# A helical minibinder against an HTH domain protein

The target is a helix-turn-helix (HTH) domain protein from Natrialba magadii, and the binder has 82 residues. All structures and binding outcomes here are computed, not measured.

Target sequence: MSHSMQATSPRTTPDGHSDDKLAADGDADKLLSILTDTDCRAILETITDTDDYLSASEVSDSCDVPLSTTYRKLDLLTDAAVLEERLRIRRSGQHVSEYTQKLDEISIAIEMDGGVAVELTQ

Starting design: NEEDSDDAEALLARFHRALKRYRKEKDKGDDEESLKEVVEALRELLKNYDISDDEEFKAFEDMMKYYFDDEEVEEILKLAKQ

Folding the sequences together gives this model.
């Protein structure tokens, strides 16, 4: 039978592939809370729609979230490995943090034992 | 509101970077320089923002509380308000 779906171990092969974070562990509740937060969703949508690096002020302007709140939510998303932060030096010499999407996909699954798992794909 | 967009962005960016550095260095137990930078960045922010707007002041406080407990936030605010 060639289509038998096995709970295959390949999900763990090439090192940190689809499960390299295994975020279904203790952080799933935090990720779900972040993703149901209205400001976090607006920020994430803005960044994913732009598909580019954005500063906190550009995010704030685009989704109409106050800048100080935007910094806090960007930190939450970055600490959860949803976004990646980089430091950019402008020609003026000013340092500006920029943020971009780190995860390609976030999927939510109901497992057979009734648990809820959140999978992060690279 | 003469310059509350661009100057505010730079001041918040400096404050944000200072908070992240202090959190990192506090774990190492050698955080005196980074604490000084947090206090200085907050002082500049407070000089250039009208803190009579309680909502904005609470937002700065909330930024700090993401990183630190209430006693640390109170100490930083006390130092910056001198």
């Amino acid at each position: 039978m060639s289509h038998s779906m096995q709970a295959t171990s390949p999900r763990t092969t090439p090192d940190g592939h689809s499960d390299d974070k295994l975020a279904a562990d203790g952080d799933a509740d935090k990720l779900l809370s972040i993703l149901t937060d209205t400001d976090c969703r607006a920020i994430l949508e803005t960044i994913t729609d732009t598909d580019d690096y954005l500063s906190a002020s550009e995010v704030s302007d685009s989704c109409d979230v106050p800048l100080s709140t935007t910094y806090r939510k960007l930190d939450l998303l970055t600490d959860a490995a949803v976004l990646e932060e980089r430091l950019r030096i402008r020609r003026s010499g000013q340092h500006v943090s920029e943020y971009t999407q780190k995860l390609d996909e976030i999927s939510i699954a109901i497992e057979m034992d009734g648990g809820v798992a959140v999978e992060l794909t690279q | 509101n003469e310059e509350d967009s661009d100057d505010a962005e730079a001041l918040l960016a400096r404050f944000h970077r200072a908070l992240k550095r202090y959190r990192k260095e506090k774990d190492k137990g050698d955080d005196e320089e980074s604490l000084k930078e947090v206090v200085e960045a907050l002082r500049e922010l407070l000089k250039n923002y009208d803190i009579s707007d309680d909502e904005e002041f609470k937002a700065f406080e909330d930024m700090m509380k993401y990183y630190f407990d209430d006693e640390e936030v109170e100490e930083i605010l006390k130092l910056a308000k001198q």

The binder rests its first and third helices on the target helix running through Leu67 to Asp79. From binder helix 1, Leu12 and His16 lie against target Tyr71, Arg17 reaches target His95, and Lys20 and Arg23 form salt bridges with target Glu85 and Asp79, respectively. From helix 3, Phe60 and Met63 cover target Ser68, Tyr66 hydrogen-bonds to target Asp79, and Tyr67 joins His16 in bonding to target Asp75.

Each variant carries replacements in the binder and is compared with the template, the best design up to that point.

## 1. Ala10Asn/Tyr66Gln

Ala10Asn/Tyr66Gln is predicted to be neutral, and the template stays. Asn10 turns a glancing contact with target Gln94 into a hydrogen bond. Gln66 gives up the tyrosine's contacts with target Asp75 and Asp79 and lies against Arg72 and Leu76, while binder Lys20 gains a salt bridge to Asp75. Gains and losses may cancel.

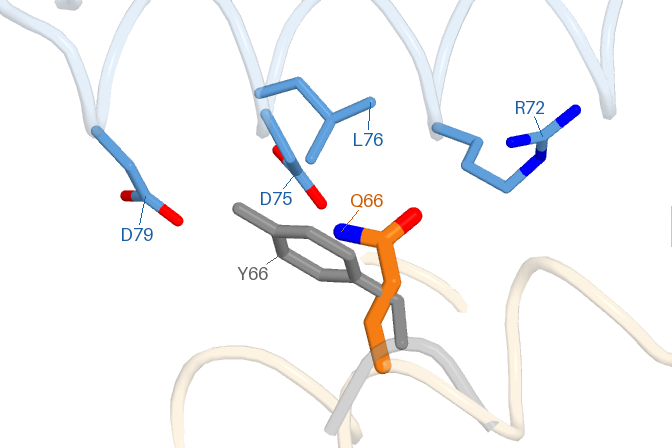
Tyr66Gln near target Arg72, Asp75, Leu76 and Asp79, with the old side chain gray, the new one orange and target residues blue. These views use one predicted model apiece and draw its polar contacts as dashes; a bond that most other predictions lack is treated as absent in the text.

## 2. Lys20Tyr/Ala59Tyr

Lys20Tyr/Ala59Tyr ranks worse, with no reliable placement on the target. Tyrosine lacks the charge that paired Lys20 with target Glu85, and a ring at position 59 may crowd target Ser68, which alanine only grazes. Either could be responsible.

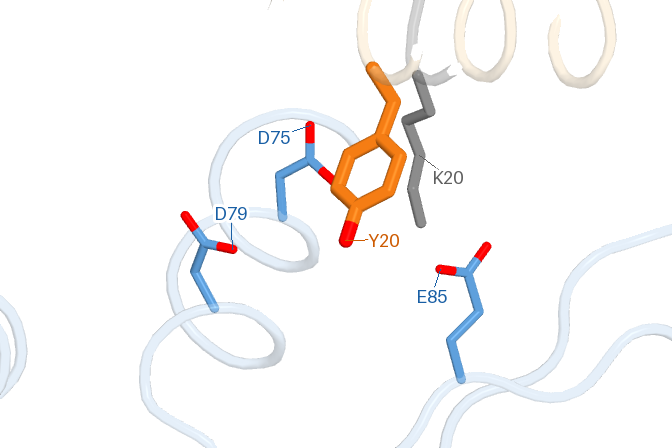
Lys20Tyr beside target Asp75, Asp79 and Glu85.

## 3. Glu9Arg/Lys20Glu

The calculation strongly disfavors Glu9Arg/Lys20Glu and finds no dependable binding mode. In the template, Glu9 hydrogen-bonds to target Ser57 but sits near the like charge of target Asp61. Arginine might relieve that conflict, whereas Glu20 probably creates another by facing target Glu85 with an acid.

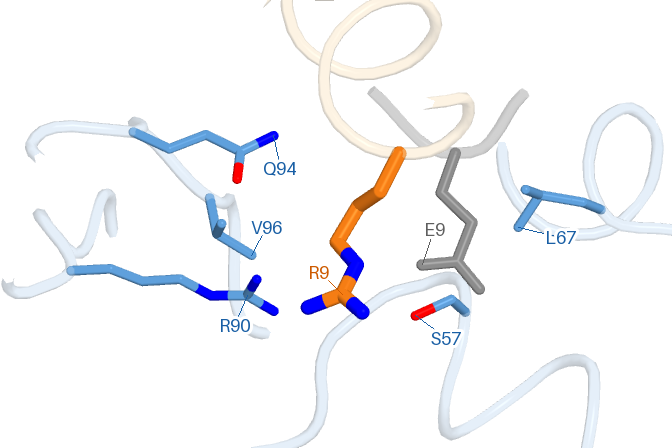
Glu9Arg overlaid on the template's pose, with target Ser57, Leu67, Arg90, Gln94 and Val96.

## 4. Glu9Phe/His16Tyr

Glu9Phe/His16Tyr ranks far worse, and its orientation is uncertain. Phenylalanine cannot keep the hydrogen bond to target Ser57. His16 both lies against target Tyr71 and bonds to Asp75, and the longer tyrosine may not fit that arrangement.

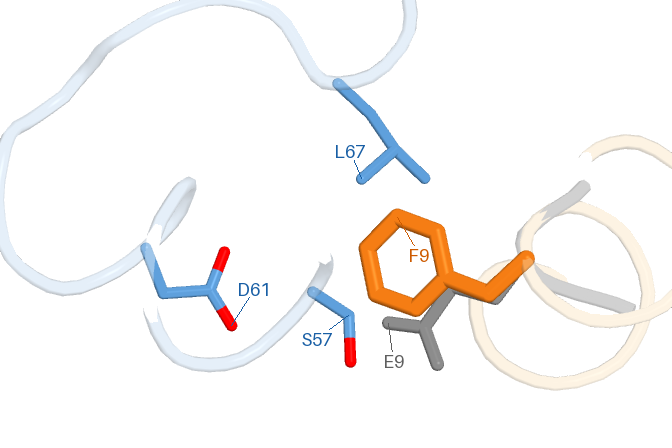
Glu9Phe overlaid on the template's pose, near target Ser57, Asp61 and Leu67.

## 5. Lys20Glu/Arg23His

Lys20Glu/Arg23His is predicted to be highly deleterious, leaving no trustworthy complex. The original residues pair with target Glu85 and Asp79. One positive charge is now reversed and the other exchanged for a shorter, mostly neutral ring, which plausibly spoils the match to this acidic patch.

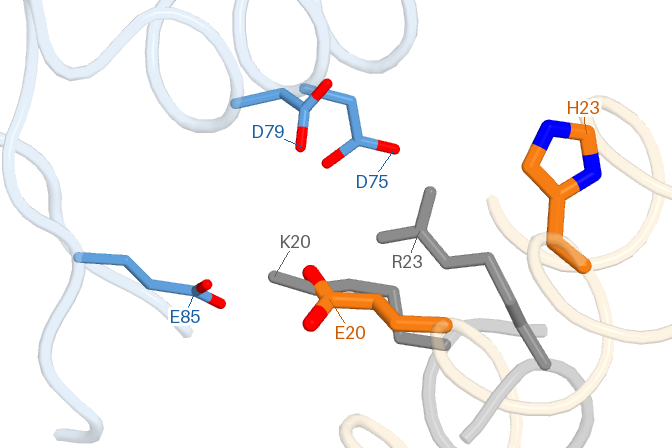
Lys20Glu and Arg23His with target Asp75, Asp79 and Glu85.

## 6. Glu9Ala/Leu12Ile

Glu9Ala/Leu12Ile ranks better and becomes the template. Ala9 only brushes target Ser57 and Leu67, sacrificing a hydrogen bond but removing the negative charge near target Asp61. Ile12 keeps the leucine's contacts with target Leu67 and Tyr71 and adds Ser68. Binder Asp62 also gains a salt bridge to target Arg72. Less repulsion, a closer fit or both could explain the gain.

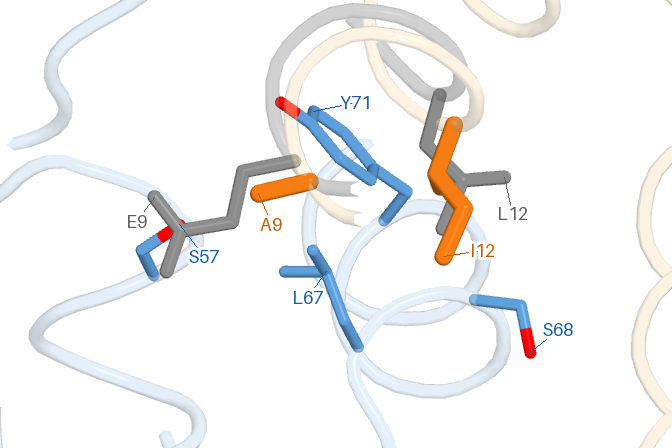
Leu12Ile and Glu9Ala beside target Ser57, Leu67, Ser68 and Tyr71.

## 7. Lys28Arg/Ala59Gly

Lys28Arg/Ala59Gly is strongly favored by the calculation, and both replacements are carried forward. Their own contacts do not explain this: position 28 has no lasting contact with the target, and Gly59, like alanine, merely skims target Ser68 and Thr69. Nearby, binder Lys58 now rests on target Pro66 and binder Met63 on target Arg72, although Asp62 loses its salt bridge. Glycine may let the loop settle differently, but its effect is not isolated.

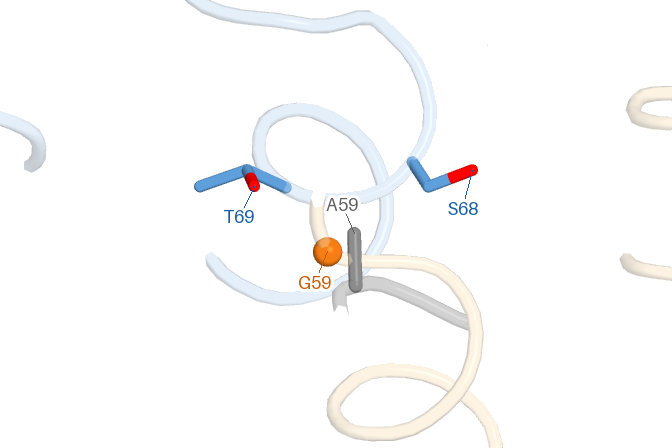
Ala59Gly next to target Ser68 and Thr69.

## 8. Lys58Trp/Asp62Trp

Lys58Trp/Asp62Trp ranks far worse and cannot be placed with confidence. The template's Lys58 and Asp62 lie against target Pro66 and Arg72, respectively. Two large, rigid indoles may be more than this edge of the interface can accommodate.

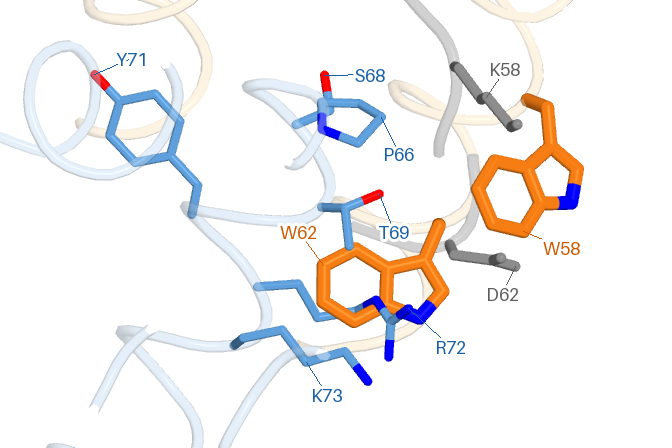
Asp62Trp and Lys58Trp overlaid on the template's pose, with target Pro66, Ser68, Thr69, Tyr71, Arg72 and Lys73.

## 9. Asp50Gly/Phe60Ile

The calculation heavily disfavors Asp50Gly/Phe60Ile. Loop position 50 makes no steady target contact, and Ile60 still meets target Ser68, yet the binder shifts. New contacts appear, including a salt bridge from binder Asp6 to target Arg90, but His16, Arg17 and Lys20 lose their polar links to target Asp75, His95 and Glu85. A looser loop or the missing aromatic ring may alter how the helices sit.

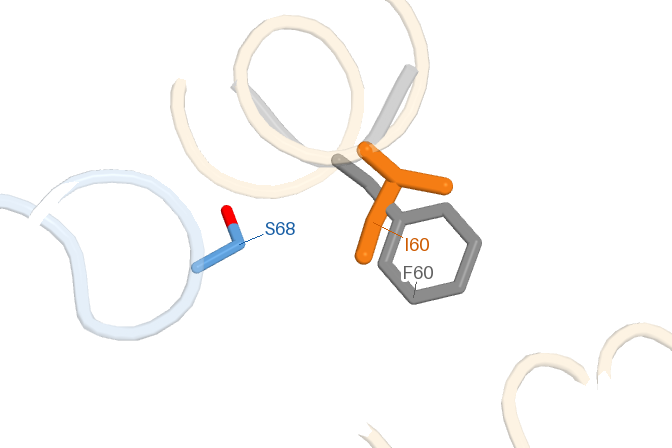
Phe60Ile against target Ser68.

## 10. Lys20Met/Asp62Ala

Lys20Met/Asp62Ala is predicted to be very deleterious. Methionine has roughly lysine's reach without its charge, so it loses the bridge to target Glu85 and only grazes Asp75. Ala62 scarcely reaches target Arg72. The binder moves, and its Lys58, Met63 and Tyr66 each lose contact with part of the site. Length alone seems insufficient at position 20, though Ala62 may contribute.

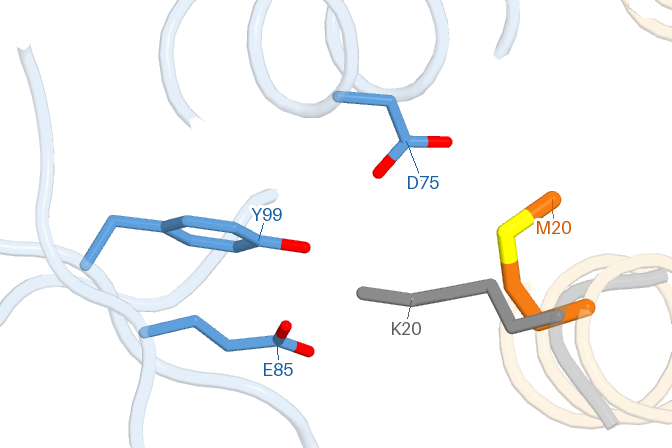
Lys20Met with target Asp75, Glu85 and Tyr99.

## 11. Tyr66Ser/Tyr67Phe

Tyr66Ser/Tyr67Phe ranks about level with the template, which is retained. Ser66 keeps contact only with target Arg72, and Phe67 lacks the hydroxyl that bonded to target Asp75. Binder Met63 also leaves target Arg72. The tyrosines' hydrogen bonds therefore appear dispensable in this setting.

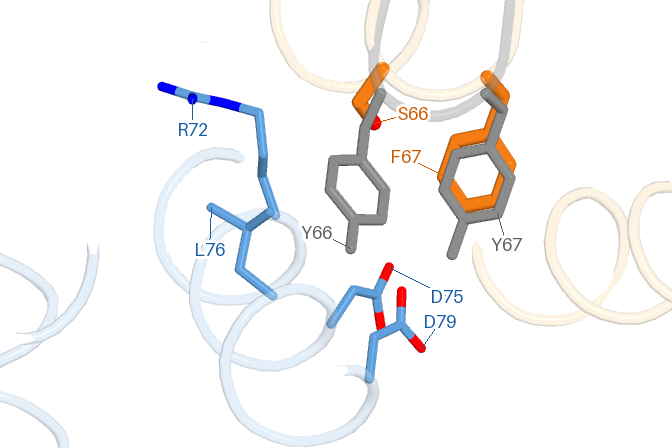
Tyr66Ser and Tyr67Phe near target Arg72, Asp75, Leu76 and Asp79.

## 12. Phe60Asn/Tyr66Val

Phe60Asn/Tyr66Val ranks much worse. Asn60 hardly reaches target Ser68, Val66 touches only target Arg72, and binder Lys58 and Met63 come away from target Pro66 and Arg72. Serine at 66 makes the same limited contact without penalty, so the loss of Phe60 is the likelier cause, although valine's poor helix propensity could matter.

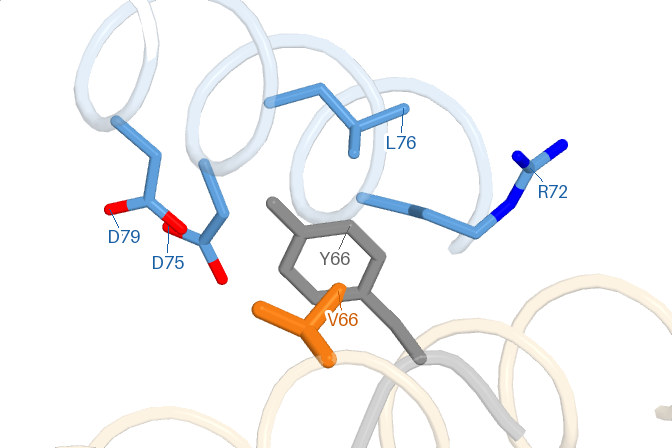
Tyr66Val beside target Arg72, Asp75, Leu76 and Asp79.

## 13. Lys58Arg/Tyr66His

The calculation is indifferent to Lys58Arg/Tyr66His, and neither replacement is kept. His66 preserves the tyrosine's contacts with target Asp75, Leu76 and Asp79, but not Arg72. Arg58 stays on target Pro66 and adds backbone hydrogen bonding with Thr69. Binder Glu56 bonds to target Ser68 as Met63 leaves it. The extra hydrogen bonds bring no net predicted benefit.

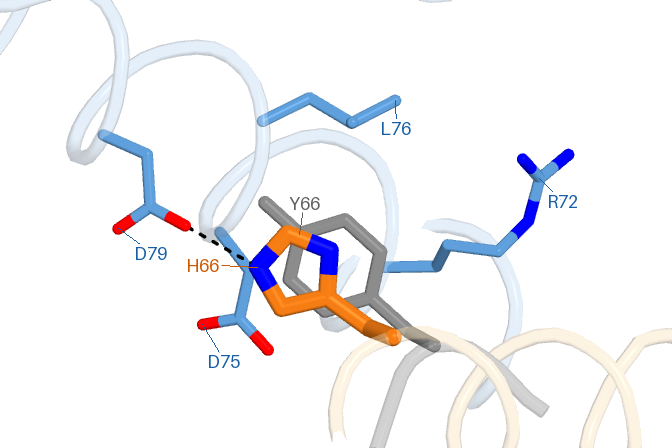
Tyr66His with target Arg72, Asp75, Leu76 and Asp79.

## 14. His16Ile/Arg17Ser

His16Ile/Arg17Ser is sharply disfavored, with no well-defined binding mode. Isoleucine cannot supply histidine's hydrogen bond to target Asp75, and serine is probably too short to follow arginine to the backbone of target His95. Their separate costs are unknown.

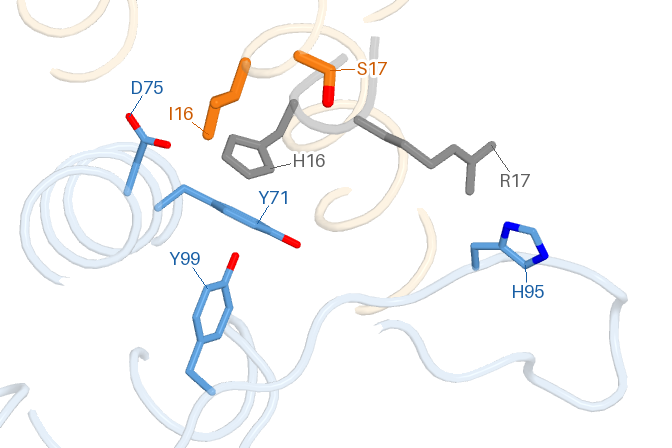
His16Ile and Arg17Ser near target Tyr71, Asp75, His95 and Tyr99.

## 15. Arg23Gly/Tyr66Lys

Arg23Gly/Tyr66Lys ranks far below the template and yields no reliable pose. Both original residues engage target Asp79. Glycine removes the salt bridge and may weaken helix 1, while Lys66 could be repelled by target Arg72. Since position 66 accepts several other residues, suspicion falls more on Gly23.

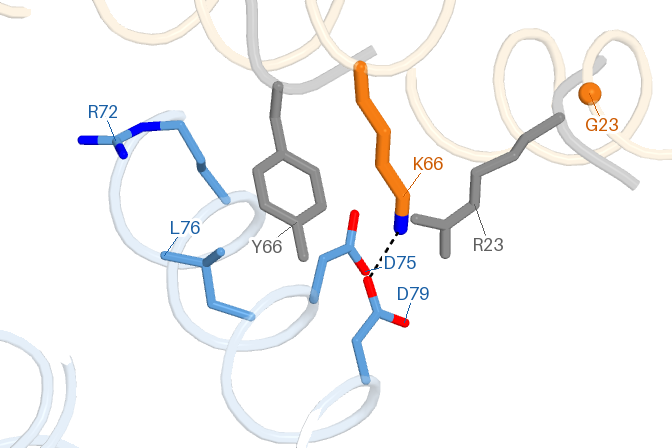
Tyr66Lys and Arg23Gly with target Arg72, Asp75, Leu76 and Asp79.

## 16. Lys20Arg/Glu71Arg

Lys20Arg/Glu71Arg is predicted to be neutral, leaving the template in place. Arg20 keeps the bridge to target Glu85 and extends to Asp75 and Asp79, while binder position 71, in helix 4, has no steady target contact. Binder Glu56 and Lys58 gain hydrogen bonds to target Ser68 and Thr69. However, Arg17 loses its bond to target His95, and Met63 and Tyr66 leave target Arg72. Preserving the charge at 20 seems to matter more than adding partners.

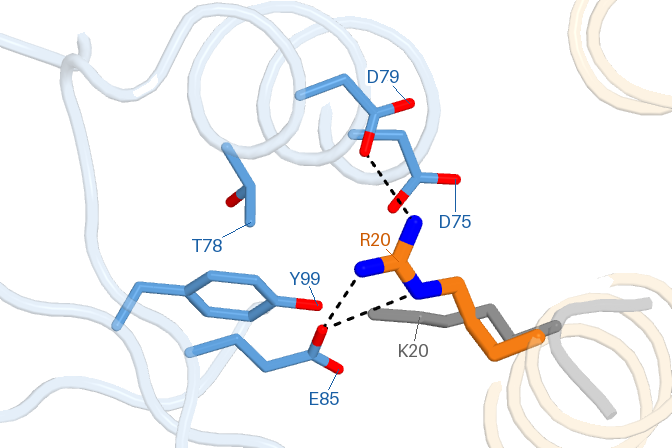
Lys20Arg among target Asp75, Thr78, Asp79, Glu85 and Tyr99.

## 17. Ala13Gly/Arg17Pro

Ala13Gly/Arg17Pro is predicted to be severely deleterious. Gly13, like alanine, skims target Tyr71, and it also brushes His95. Pro17 loses arginine's hydrogen bond and close contact with that histidine. Binder Glu56 gains a bond to target Ser68, but Lys58 and Met63 slip off target Pro66 and Arg72. Both new residues tend to destabilize helices, which may compound the loss.

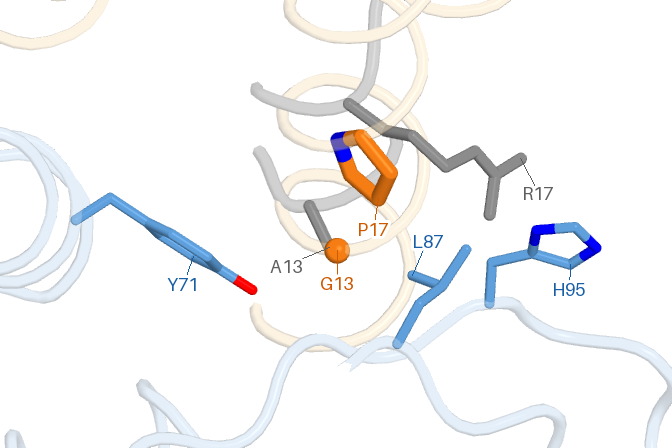
Arg17Pro and Ala13Gly near target Tyr71, Leu87 and His95.

## What the target asks of a binder

The best design is variant 7, carrying Glu9Ala/Leu12Ile/Lys28Arg/Ala59Gly. It ranks far better than the start, and its interface is predicted with confidence.

Final design: NEEDSDDAAALIARFHRALKRYRKEKDRGDDEESLKEVVEALRELLKNYDISDDEEFKGFEDMMKYYFDDEEVEEILKLAKQ

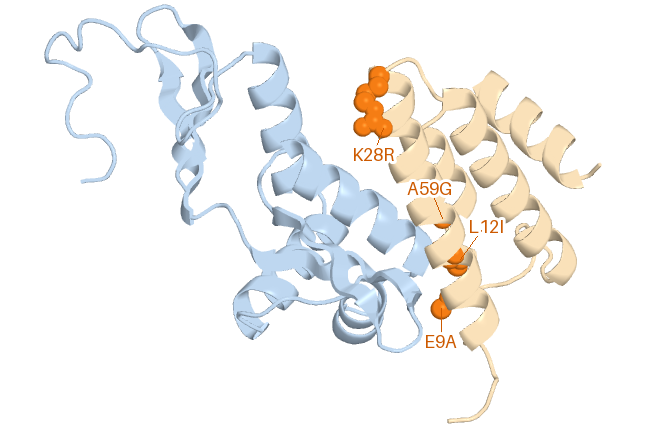
The final complex, with the target pale blue, the binder pale orange and side chains that differ from the start as orange spheres.

Because replacements come in pairs, preferences at single positions are inferences. On binder helix 1, the predictions favor positive side chains at 20 (lysine or arginine) and 23 (arginine), facing target Glu85 and Asp79. They also favor keeping His16 against target Tyr71 and Asp75, and Arg17 reaching target His95. A small, uncharged residue at 9 with isoleucine at 12 suits the surface around target Leu67.

On the other side of the interface, the favored arrangement has glycine at binder position 59, Phe60 on target Ser68, and Met63 spanning target Ser68, Tyr71 and Arg72. Lysine or arginine at 58 can rest on target Pro66. Positions 66 and 67 are more forgiving: glutamine, serine and histidine at 66, and phenylalanine at 67, all occur in neutral variants.

The predictions argue against removing the positive charges opposite the acidic patch, placing tryptophans at 58 and 62, shrinking Phe60, or putting glycine and proline into helix 1.